Substitutions in an antibody Fv against a FAS1-like dehydratase domain

The target is a FAS1-like dehydratase domain-containing protein from Actinomycetes, possibly just one domain of it: MSAPTSDVTGLGMTFGTFDEGRAWIGHRSEPRRAWFPIDRSMVLYYCSLVEDANPRYWEGEDCPPGLLMSLGFAPQWVPEYLARADMMFALSVPLPGHHIINASTTTEFERRPRVGDHVSIVEEVDSISEPKTTRVGTGVFITTVSTFSDQHGEVIGRNTNVLFRYDTADSEGAS

The starting Fv is: VH: EVQLLESGGGLVQPGGSLRLSCAASGFTFSSYKMNWVRQAPGKGLEWVSSINYDGDFIYYADSVKGRFTISRDNSKNTLYLQMNSLRAEDTAVYYCAGSTRYGYMDVWGQGTTVTVSS VL: DIQMTQSPSSLSASVGDRVTITCRSSQRVSTNLNWYQQKPGKAPKLLIFVAKTLQSGVPSRFRGSGSETDFTLTISGLQPEDSATYYCQQHYDGPYTFGGGTKVEIK

Predicted starting complex, target first:
């Protein structure tokens, strides 16, 4: 029996009605541990990739704040027996819209992440907009808040992300 | 076919030990948080313990804390409950149940019976 | 720990009746509230999750409502196969606690 709940390969998006999706407002995920603790190699490869020359990362124990967001995602591939449900909450909420685009992201920090932090993540659905038509299509904005905590349960930061889930007007012009 | 099958129940004396197993098939075991839920004869459901995907988050009911140990082996698709220092009030049907990261238990086993009596 | 109080503990009703079961948490649990149905000798079965969302295959006569601390399961047009015990469960914080159950019997 196939699962007809997603048209997008590899993402596992959940489809449903606006009313079904709105029931999720306020829902909080189970905590999950990032696959890896922040280690120095991870920081240096990230800084090399994004060309961040800041000595605090190359010569110290600080972690670029941007790396924190990357810790919320699984490795691109893992053996099947290690597969986990690491999908973003915004994709798991039943909503219309077969396409996604990230509309905005904002992170507020209590402290700078550091090498040695083994981050846990809790997500919460903050809001879901009324249907809107934009340049890319018609759909809804879903706002989620992710709380990143260290191995001691102390908050490192909070990310507020707005994703637009939409359908294109492929036979019609979408503004 | 999605399935959970508990085993290892039986009769044991107070103070004894017993190890329950729960074999999973038909779904991606490592993607599920696993739970033990028990039901004493004629009583309601009591949550016993939960373990996250790779064991990073483990929770116990106060009534079993220090005596029971939950564990999992994702390579064998198996959940375990080690029960030590058993008491008469631990007598129950023990269910294993799988829940998604969204917290609802949509996969249940049929249960295994543990009886603690002299 | 978050305590879950269900009311009533049991009820008896006729086929076709509207039945209401309540569940109150001792602390805020947002929408992290599930309802389970259990028939004698069987494992529990998920009915409703996220306080209001029906599990696939659950008849539309079941309805969940509420949020935060006060939740309700309503059965509109009670059927003979609805004779069972119903449990709420919070999963906002561990330990993930169940309510005491509500036994529904058909007259």
């Amino acid at each position: 029996m196939s699962a007809p709940t997603s048209d997008v390969t590899g993402l596992g998006m959940t489809f449903g009605t606006f009313d079904e999706g709105r029931a999720w407002i306020g829902h909080r995920s189970e905590p999950r541990r990032a696959w890896f603790p922040i280690d120095r190699s991870m920081v240096l490869y990230y800084c090399s990739l994004v060309e961040d020359a800041n000595p605090r990362y190359w010569e110290g124990e600080d972690c670029p704040p941007g790396l924190l967001m990357s810790l919320g995602f699984a490795p691109q591939w893992v053996p099947e027996y290690l597969a986990r449900a690491d999908m973003m909450f915004a994709l798991s909420v039943p909503l219309p819209g077969h396409h996604i685009i990230n509309a905005s992201t904002t992170t507020e920090f209590e402290r700078r992440p550091r090498v040695g932090d083994h981050v846990s993540i809790v997500e919460e659905v903050d809001s879901i907009s009324e249907p809107k038509t934009t340049r890319v299509g018609t759909g809804v904005f879903i706002t989620t808040v992710s709380t990143f905590s260290d191995q001691h349960g102390e908050v490192i930061g909070r990310n507020t992300n707005v994703l637009f889930r939409y359908d294109t007007a492929d036979s019609e012009g979408a503004s | 076919e999605v399935q959970l099958l508990e085993s290892g129940g039986g009769l044991v004396q107070p103070g004894g030990s017993l190890r329950l197993s729960c074999a999973a098939s038909g779904f991606t075991f490592s993607s599920y948080k696993m739970n033990w839920v028990r039901q004493a004869p004629g009583k309601g459901l009591e949550w016993v313990s939960s373990i996250n995907y790779d064991g990073d988050f483990i929770y116990y009911a106060d009534s079993v804390k220090g005596r029971f140990t939950i564990s999992r082996d994702n390579s064998k698709n198996t959940l375990y409950l080690q029960m030590n220092s058993l008491r008469a009030e631990d007598t129950a049907v023990y269910y294993c149940a799988g829940s998604t990261r969204y917290g609802y238990m949509d996969v249940w086993g049929q249960g295994t019976t543990v009886t603690v009596s002299s | 720990d978050i305590q879950m109080t269900q009311s009533p503990s049991s009820l008896s009703a006729s086929v076709g009746d509207r039945v209401t079961i309540t569940c109150r948490s001792s602390q805020r649990v947002s929408t992290n509230l599930n309802w389970y149905q259990q028939k004698p000798g069987k494992a529990p079965k998920l009915l409703i999750f996220v306080a209001k969302t029906l599990q696939s295959g659950v008849p539309s006569r079941f309805r969940g409502s509420g949020s935060e601390t006060d939740f309700t399961l309503t059965i509109s047009g009670l059927q003979p196969e609805d004779s069972a015990t119903y449990y709420c469960q919070q999963h906002y914080d561990g330990p993930y606690t169940f309510g005491g159950g509500t036994k529904v019997e058909i007259k």

The site spans target A23 to R33 and E80 to S92, with S120 and E124 on neighbouring strands. It is mostly loop and helix, and mixes charged and nonpolar side chains.

Every structure and binding effect here comes from computation, not measurement. Numbering is sequential along each chain, and antibody residues are marked VH or VL. Each step modifies the template, meaning the best design so far.

Problem 1. VL T31 and N32 hydrogen-bond to target H27 and the nearby backbone, while VL H91 grazes target H27 and E30. Is VL T31L/N32D/H91K a predicted gain or loss?

Solution. Seemingly a large loss, with no reliable binding arrangement. Disturbed hydrogen bonds may be responsible, but no single substitution can be blamed.

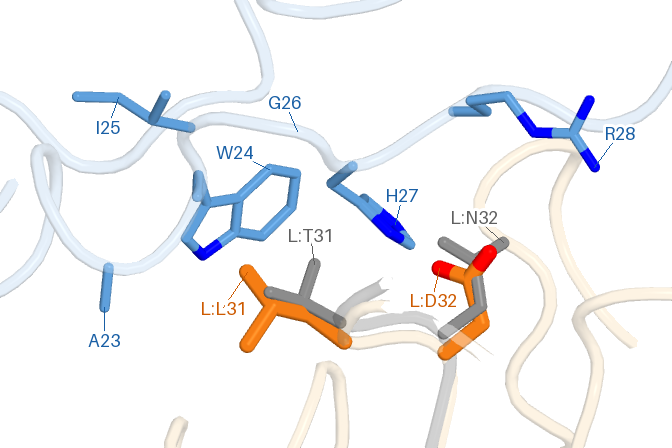
VL T31L/N32D near target H27 and R28, with old side chains gray, new ones orange and target residues blue. Here and below, any dashes link polar atoms that lie close in one sampled model; the discussion ignores those that don't recur across predictions.

Problem 2. VH Y102 lies against target W24, F89 and S92, hydrogen-bonding to S92. VL S30 bonds to the target G26 backbone, and VL H91 is marginal. Good or bad for modelled binding: VH Y102L with VL S30K/H91Q?

Solution. Neither, so the template stays. Leucine keeps the packing without the S92 bond, and lysine forms a salt bridge with target E124. The tyrosine hydroxyl seems dispensable, though effects could cancel.

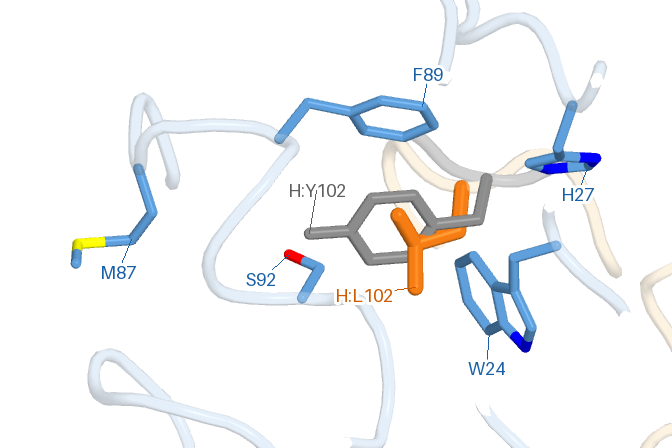
VH Y102L among target W24, F89 and S92.

Problem 3. VH D56 rests against target R33. Determine whether predicted binding rises after VH D56S.

Solution. No, it stays about flat, and aspartate remains. Serine makes the same contact, suggesting that the charge contributes little.

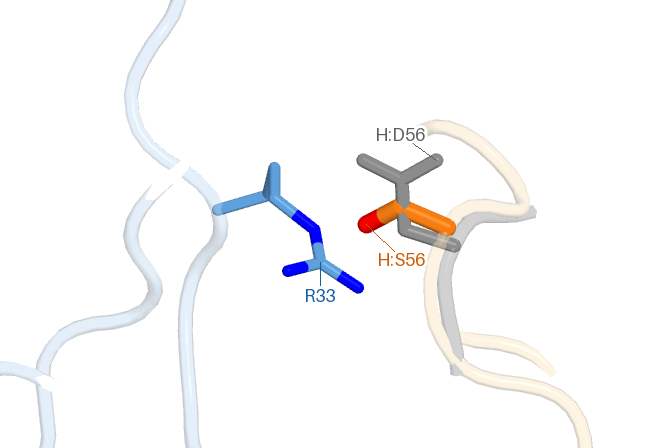
VH D56S beside target R33.

Problem 4. VH S30 touches target L82 and bonds to the A83 backbone, VL S30 bonds to target G26, and VL V50 meets target W24 and H27. Would VH S30P with VL S30D/V50R be a computed gain or loss?

Solution. A large loss, leaving no credible complex. Proline cannot donate a hydrogen bond, and arginine may fit poorly against the rings; either could contribute.

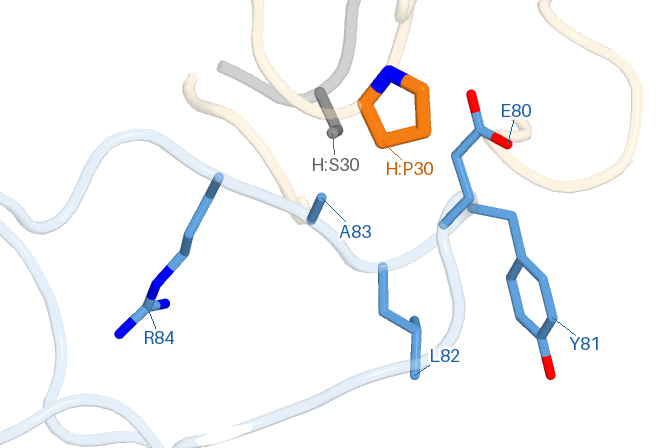
VH S30P near target L82 and A83.

Problem 5. VH Y53 leans on target R84, and VH Y59 brushes target P31. VL Y92 lies along target R28 and hydrogen-bonds to it. Is VH Y53F/Y59K with VL Y92Q a predicted gain or loss?

Solution. Seemingly a loss. Phenylalanine shifts to target E30 and R32, lysine finds no lasting partner, and glutamine hardly reaches R28. The weakened hold on R28 is one plausible cause.

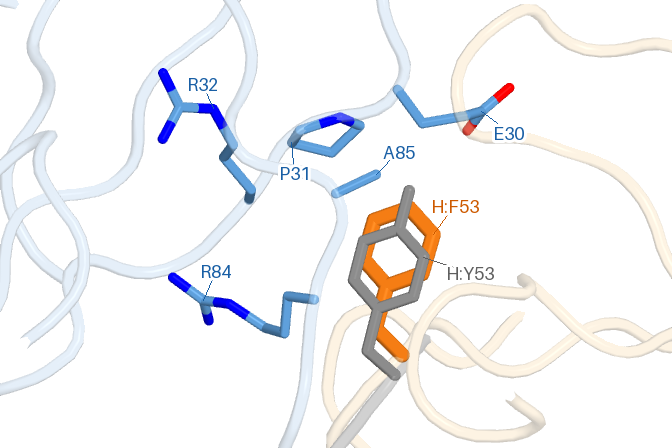
VH Y53F with target E30, R32 and R84.

Problem 6. VH R101 forms a salt bridge with target E123 and bonds to the backbone at E30, A85 and M87, but sits near the like-charged R32. VL R28 skims target E124, and VL T31 bonds to target H27. Good or bad for modelled binding: VH R101Y with VL R28W/T31L?

Solution. Very bad, with no dependable fit. The bulkier side chains may crowd the interface, although their effects cannot be separated.

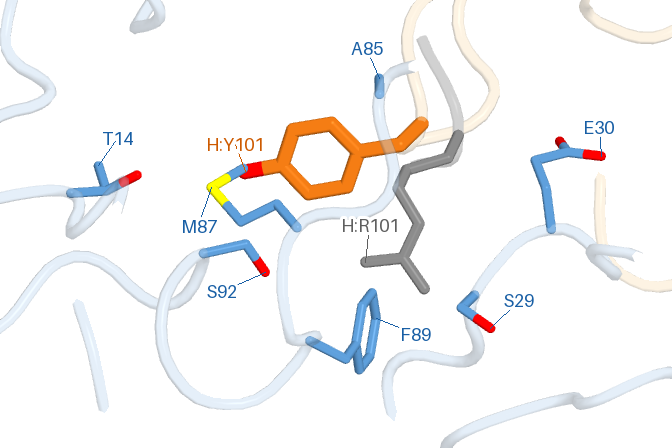
VH R101Y near target E30, A85 and M87.

Problem 7. VH F57 covers target P31, R32, R33 and S120. VL Y92 and D93 hold target R28, the latter by a salt bridge. Determine whether predicted binding rises after VH F57H with VL Y92N/D93S.

Solution. No, it falls sharply, and the Fv has no convincing placement. Altering a broad nonpolar contact and both of these partners of R28 is probably too much.

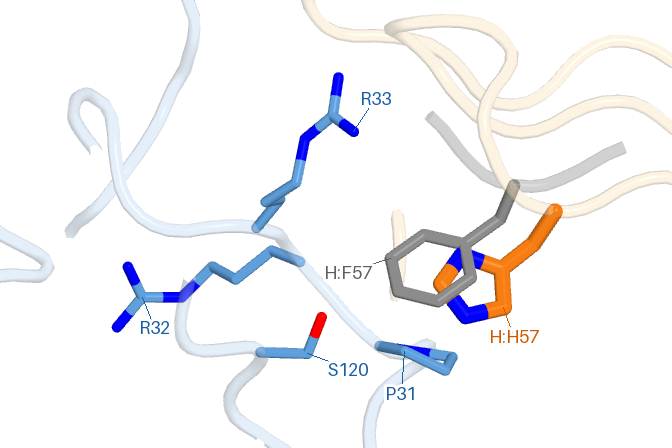
VH F57H against target P31, R32, R33 and S120.

Problem 8. VH T100 only grazes target E30, VH R101 makes its polar network near target R32, and VH Y102 meets target W24, F89 and S92. Would VH T100G/R101P/Y102L be a computed gain or loss?

Solution. A gain, and this becomes the template. Proline nestles against target A85 and M87, leucine meets W24, and glycine makes no stable contact. Several polar interactions disappear, so the benefit may come from a better CDR-H3 shape or less repulsion from R32. No substitution earns the credit alone.

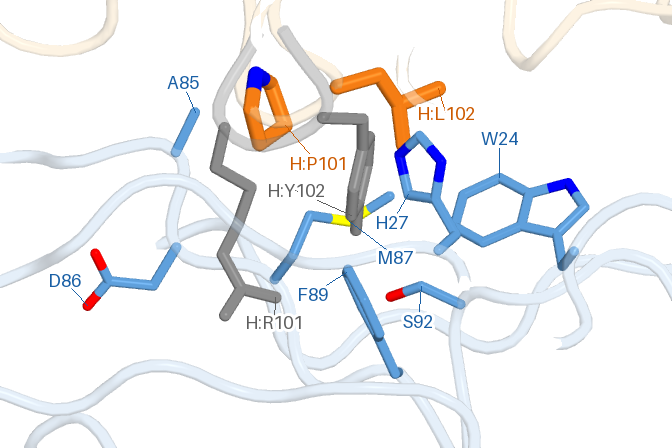
VH R101P/Y102L near target W24, A85 and M87.

Problem 9. VH N52 now has no consistent target contact. Is VH N52I a predicted gain or loss?

Solution. Seemingly a wash, so asparagine stays. Isoleucine reaches target P31 and VH D56 pairs with target R84, while VL Y96 leaves target E30. Added contacts need not bring a net benefit.

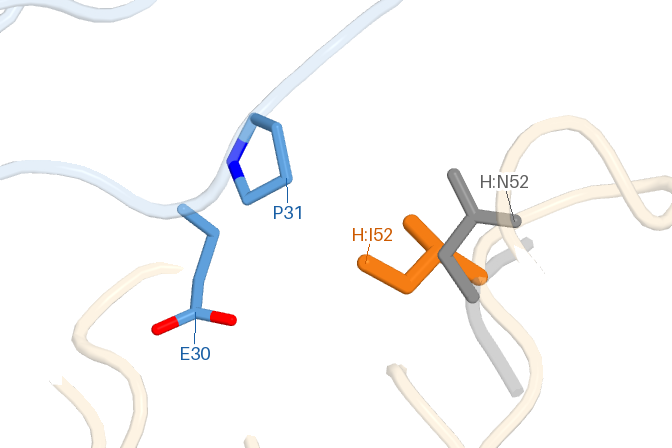
VH N52I beside target E30 and P31.

Problem 10. In this template, VL H91 hydrogen-bonds to target E30. Good or bad for modelled binding: VL H91L?

Solution. Bad. Leucine engages nothing steadily, and VL Y92 loses a hydrogen bond to target R28. A purely nonpolar side chain probably suits the neighbourhood of E30 poorly.

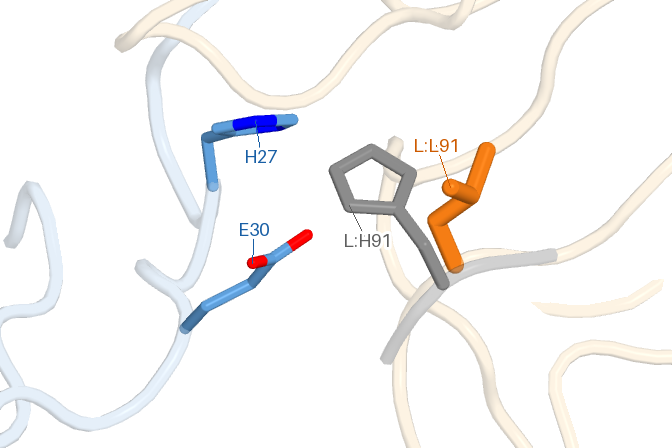
VL H91L near target H27 and E30.

Problem 11. VH Y53 touches target R84 and bonds to the A85 backbone. VL N32 grips target H27 and R28, and VL Y92 also holds R28. Determine whether predicted binding rises after VH Y53E with VL N32S/Y92G.

Solution. No, it falls steeply, with no trustworthy complex. Shrinking two side chains around R28 is a likely cause, though the glutamate cannot be cleared.

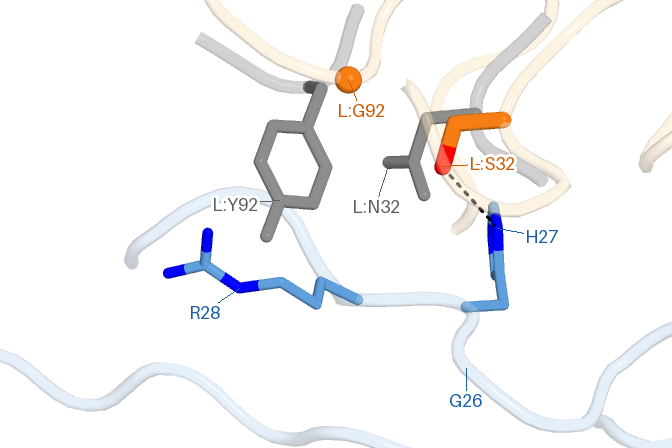
VL N32S/Y92G beside target H27 and R28.

Problem 12. VL Y92 holds target R28 through packing and hydrogen bonds. Would VL Y92D alone be a computed gain or loss?

Solution. A large loss, and no reliable arrangement emerges. Although aspartate complements arginine's charge, R28 appears to need the broad surface that tyrosine offers.

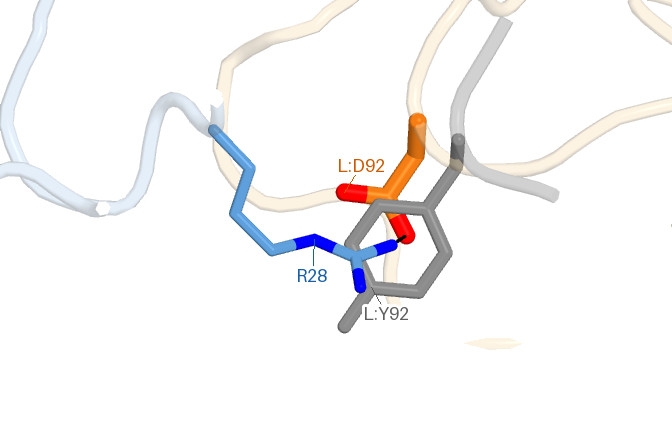
VL Y92D beside target R28.

Problem 13. VH D56 still rests against target R33. On the current template, is VH D56S a predicted gain or loss?

Solution. Seemingly neither, and it is not kept. Serine again touches R33. VH D54 regains a salt bridge with target R84 that step 8 removed, but other contacts fade, perhaps offsetting it.

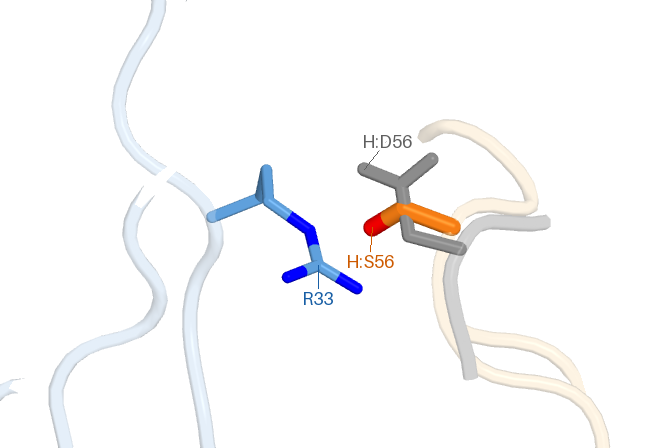
VH D56S next to target R33.

Problem 14. VH D54 scarcely reaches target R84, while VL Y92 and D93 clasp target R28. Good or bad for modelled binding: VH D54E with VL Y92I/D93F?

Solution. Very bad, with no credible placement. Nonpolar side chains cannot replace the tyrosine's hydroxyl or the salt bridge, which may explain the result, though VH D54E is not tested alone.

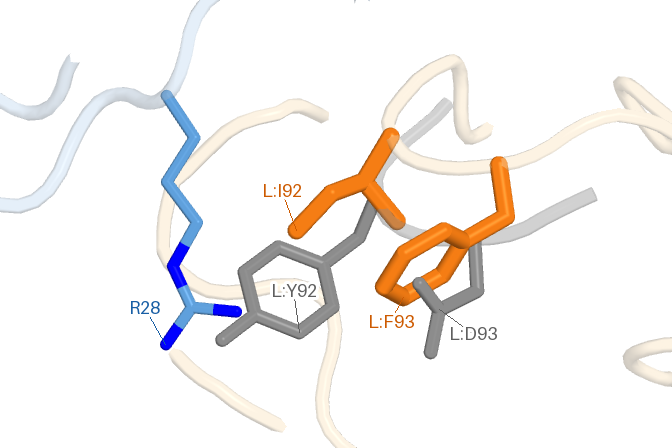
VL Y92I/D93F beside target R28.

Problem 15. VL T31 hydrogen-bonds to the side chain and backbone of target H27. Determine whether predicted binding rises after VL T31V.

Solution. Yes, it rises, giving a new template. Valine packs against H27, as does VL H91, which gives up its bond to target E30. VL F49 and T53 engage target W24, while VL N32 releases H27. Valine keeps threonine's shape, so compact nonpolar packing seems to suit this spot. The larger leucine appeared only in combinations predicted to be far worse.

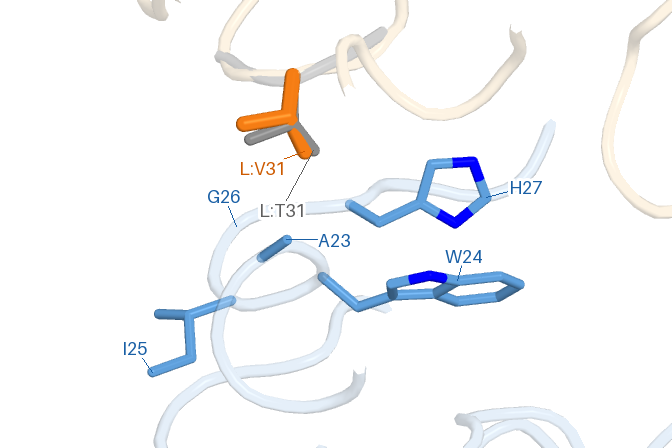
VL T31V near target W24 and H27.

Problem 16. VH Y53 touches target R84, VH D56 touches target R33, and VL H91 lies against target H27. Would VH Y53D/D56S with VL H91N be a computed gain or loss?

Solution. A gain, and all three are kept. The new aspartate sits against R84, VH D54 forms a salt bridge with R84, serine retains R33, and asparagine hydrogen-bonds to target E30. VH D56S was neutral on earlier templates, so the acid beside R84 or the bond to E30 more likely helps, though neither is isolated.

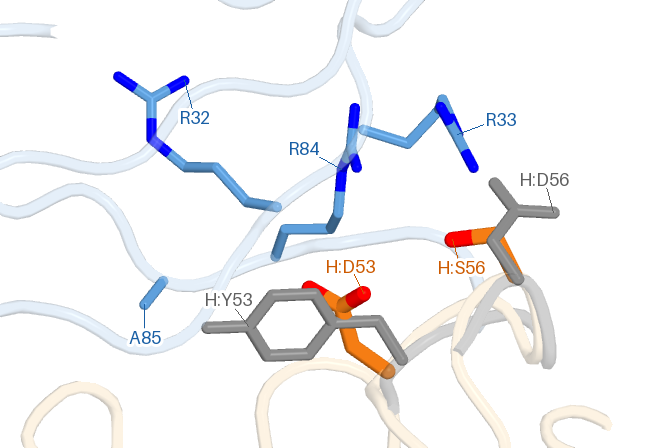
VH Y53D/D56S near target R33 and R84.

The best design carries VH Y53D/D56S/T100G/R101P/Y102L and VL T31V/H91N. It is predicted to bind far better than the start, with a confidently modelled interface: VH: EVQLLESGGGLVQPGGSLRLSCAASGFTFSSYKMNWVRQAPGKGLEWVSSINDDGSFIYYADSVKGRFTISRDNSKNTLYLQMNSLRAEDTAVYYCAGSGPLGYMDVWGQGTTVTVSS VL: DIQMTQSPSSLSASVGDRVTITCRSSQRVSVNLNWYQQKPGKAPKLLIFVAKTLQSGVPSRFRGSGSETDFTLTISGLQPEDSATYYCQQNYDGPYTFGGGTKVEIK

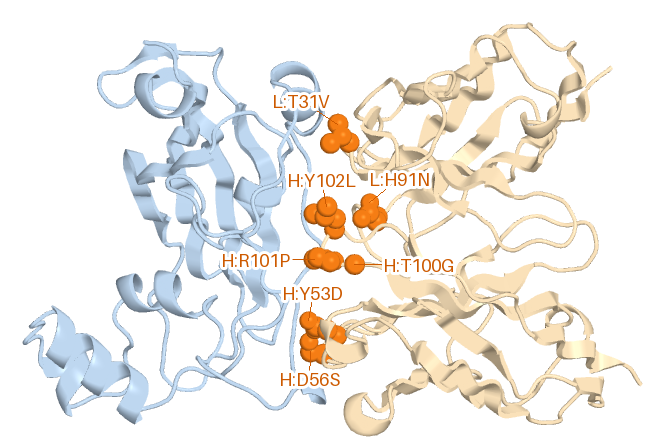
The final complex, with the target pale blue, the Fv pale orange and side chains that differ from the start as orange spheres.

What does this target want? The predictions favor tyrosine at VL 92 against target R28, since every variant replacing it fared worse. VL N32 and D93 complete that grip, although neither was changed alone. Around target W24, H27, A85 and M87, they favor modest nonpolar side chains: VL V31 and V50, and VH P101 and L102, following G100.

Target E30 is best met by a polar residue such as asparagine at VL 91, alongside the salt bridge from VH K33. The best model also places aspartates at VH 53 and 54 beside target R84, phenylalanine at VH 57 across target P31 to R33, and serine at VH 30 against the target backbone. VH 52 and 56 tolerate the changes tried.

The predictions argue against leucine at VL 91, against stripping away the partners of target R28, and against assuming that an opposite charge can replace a well-fitted aromatic ring.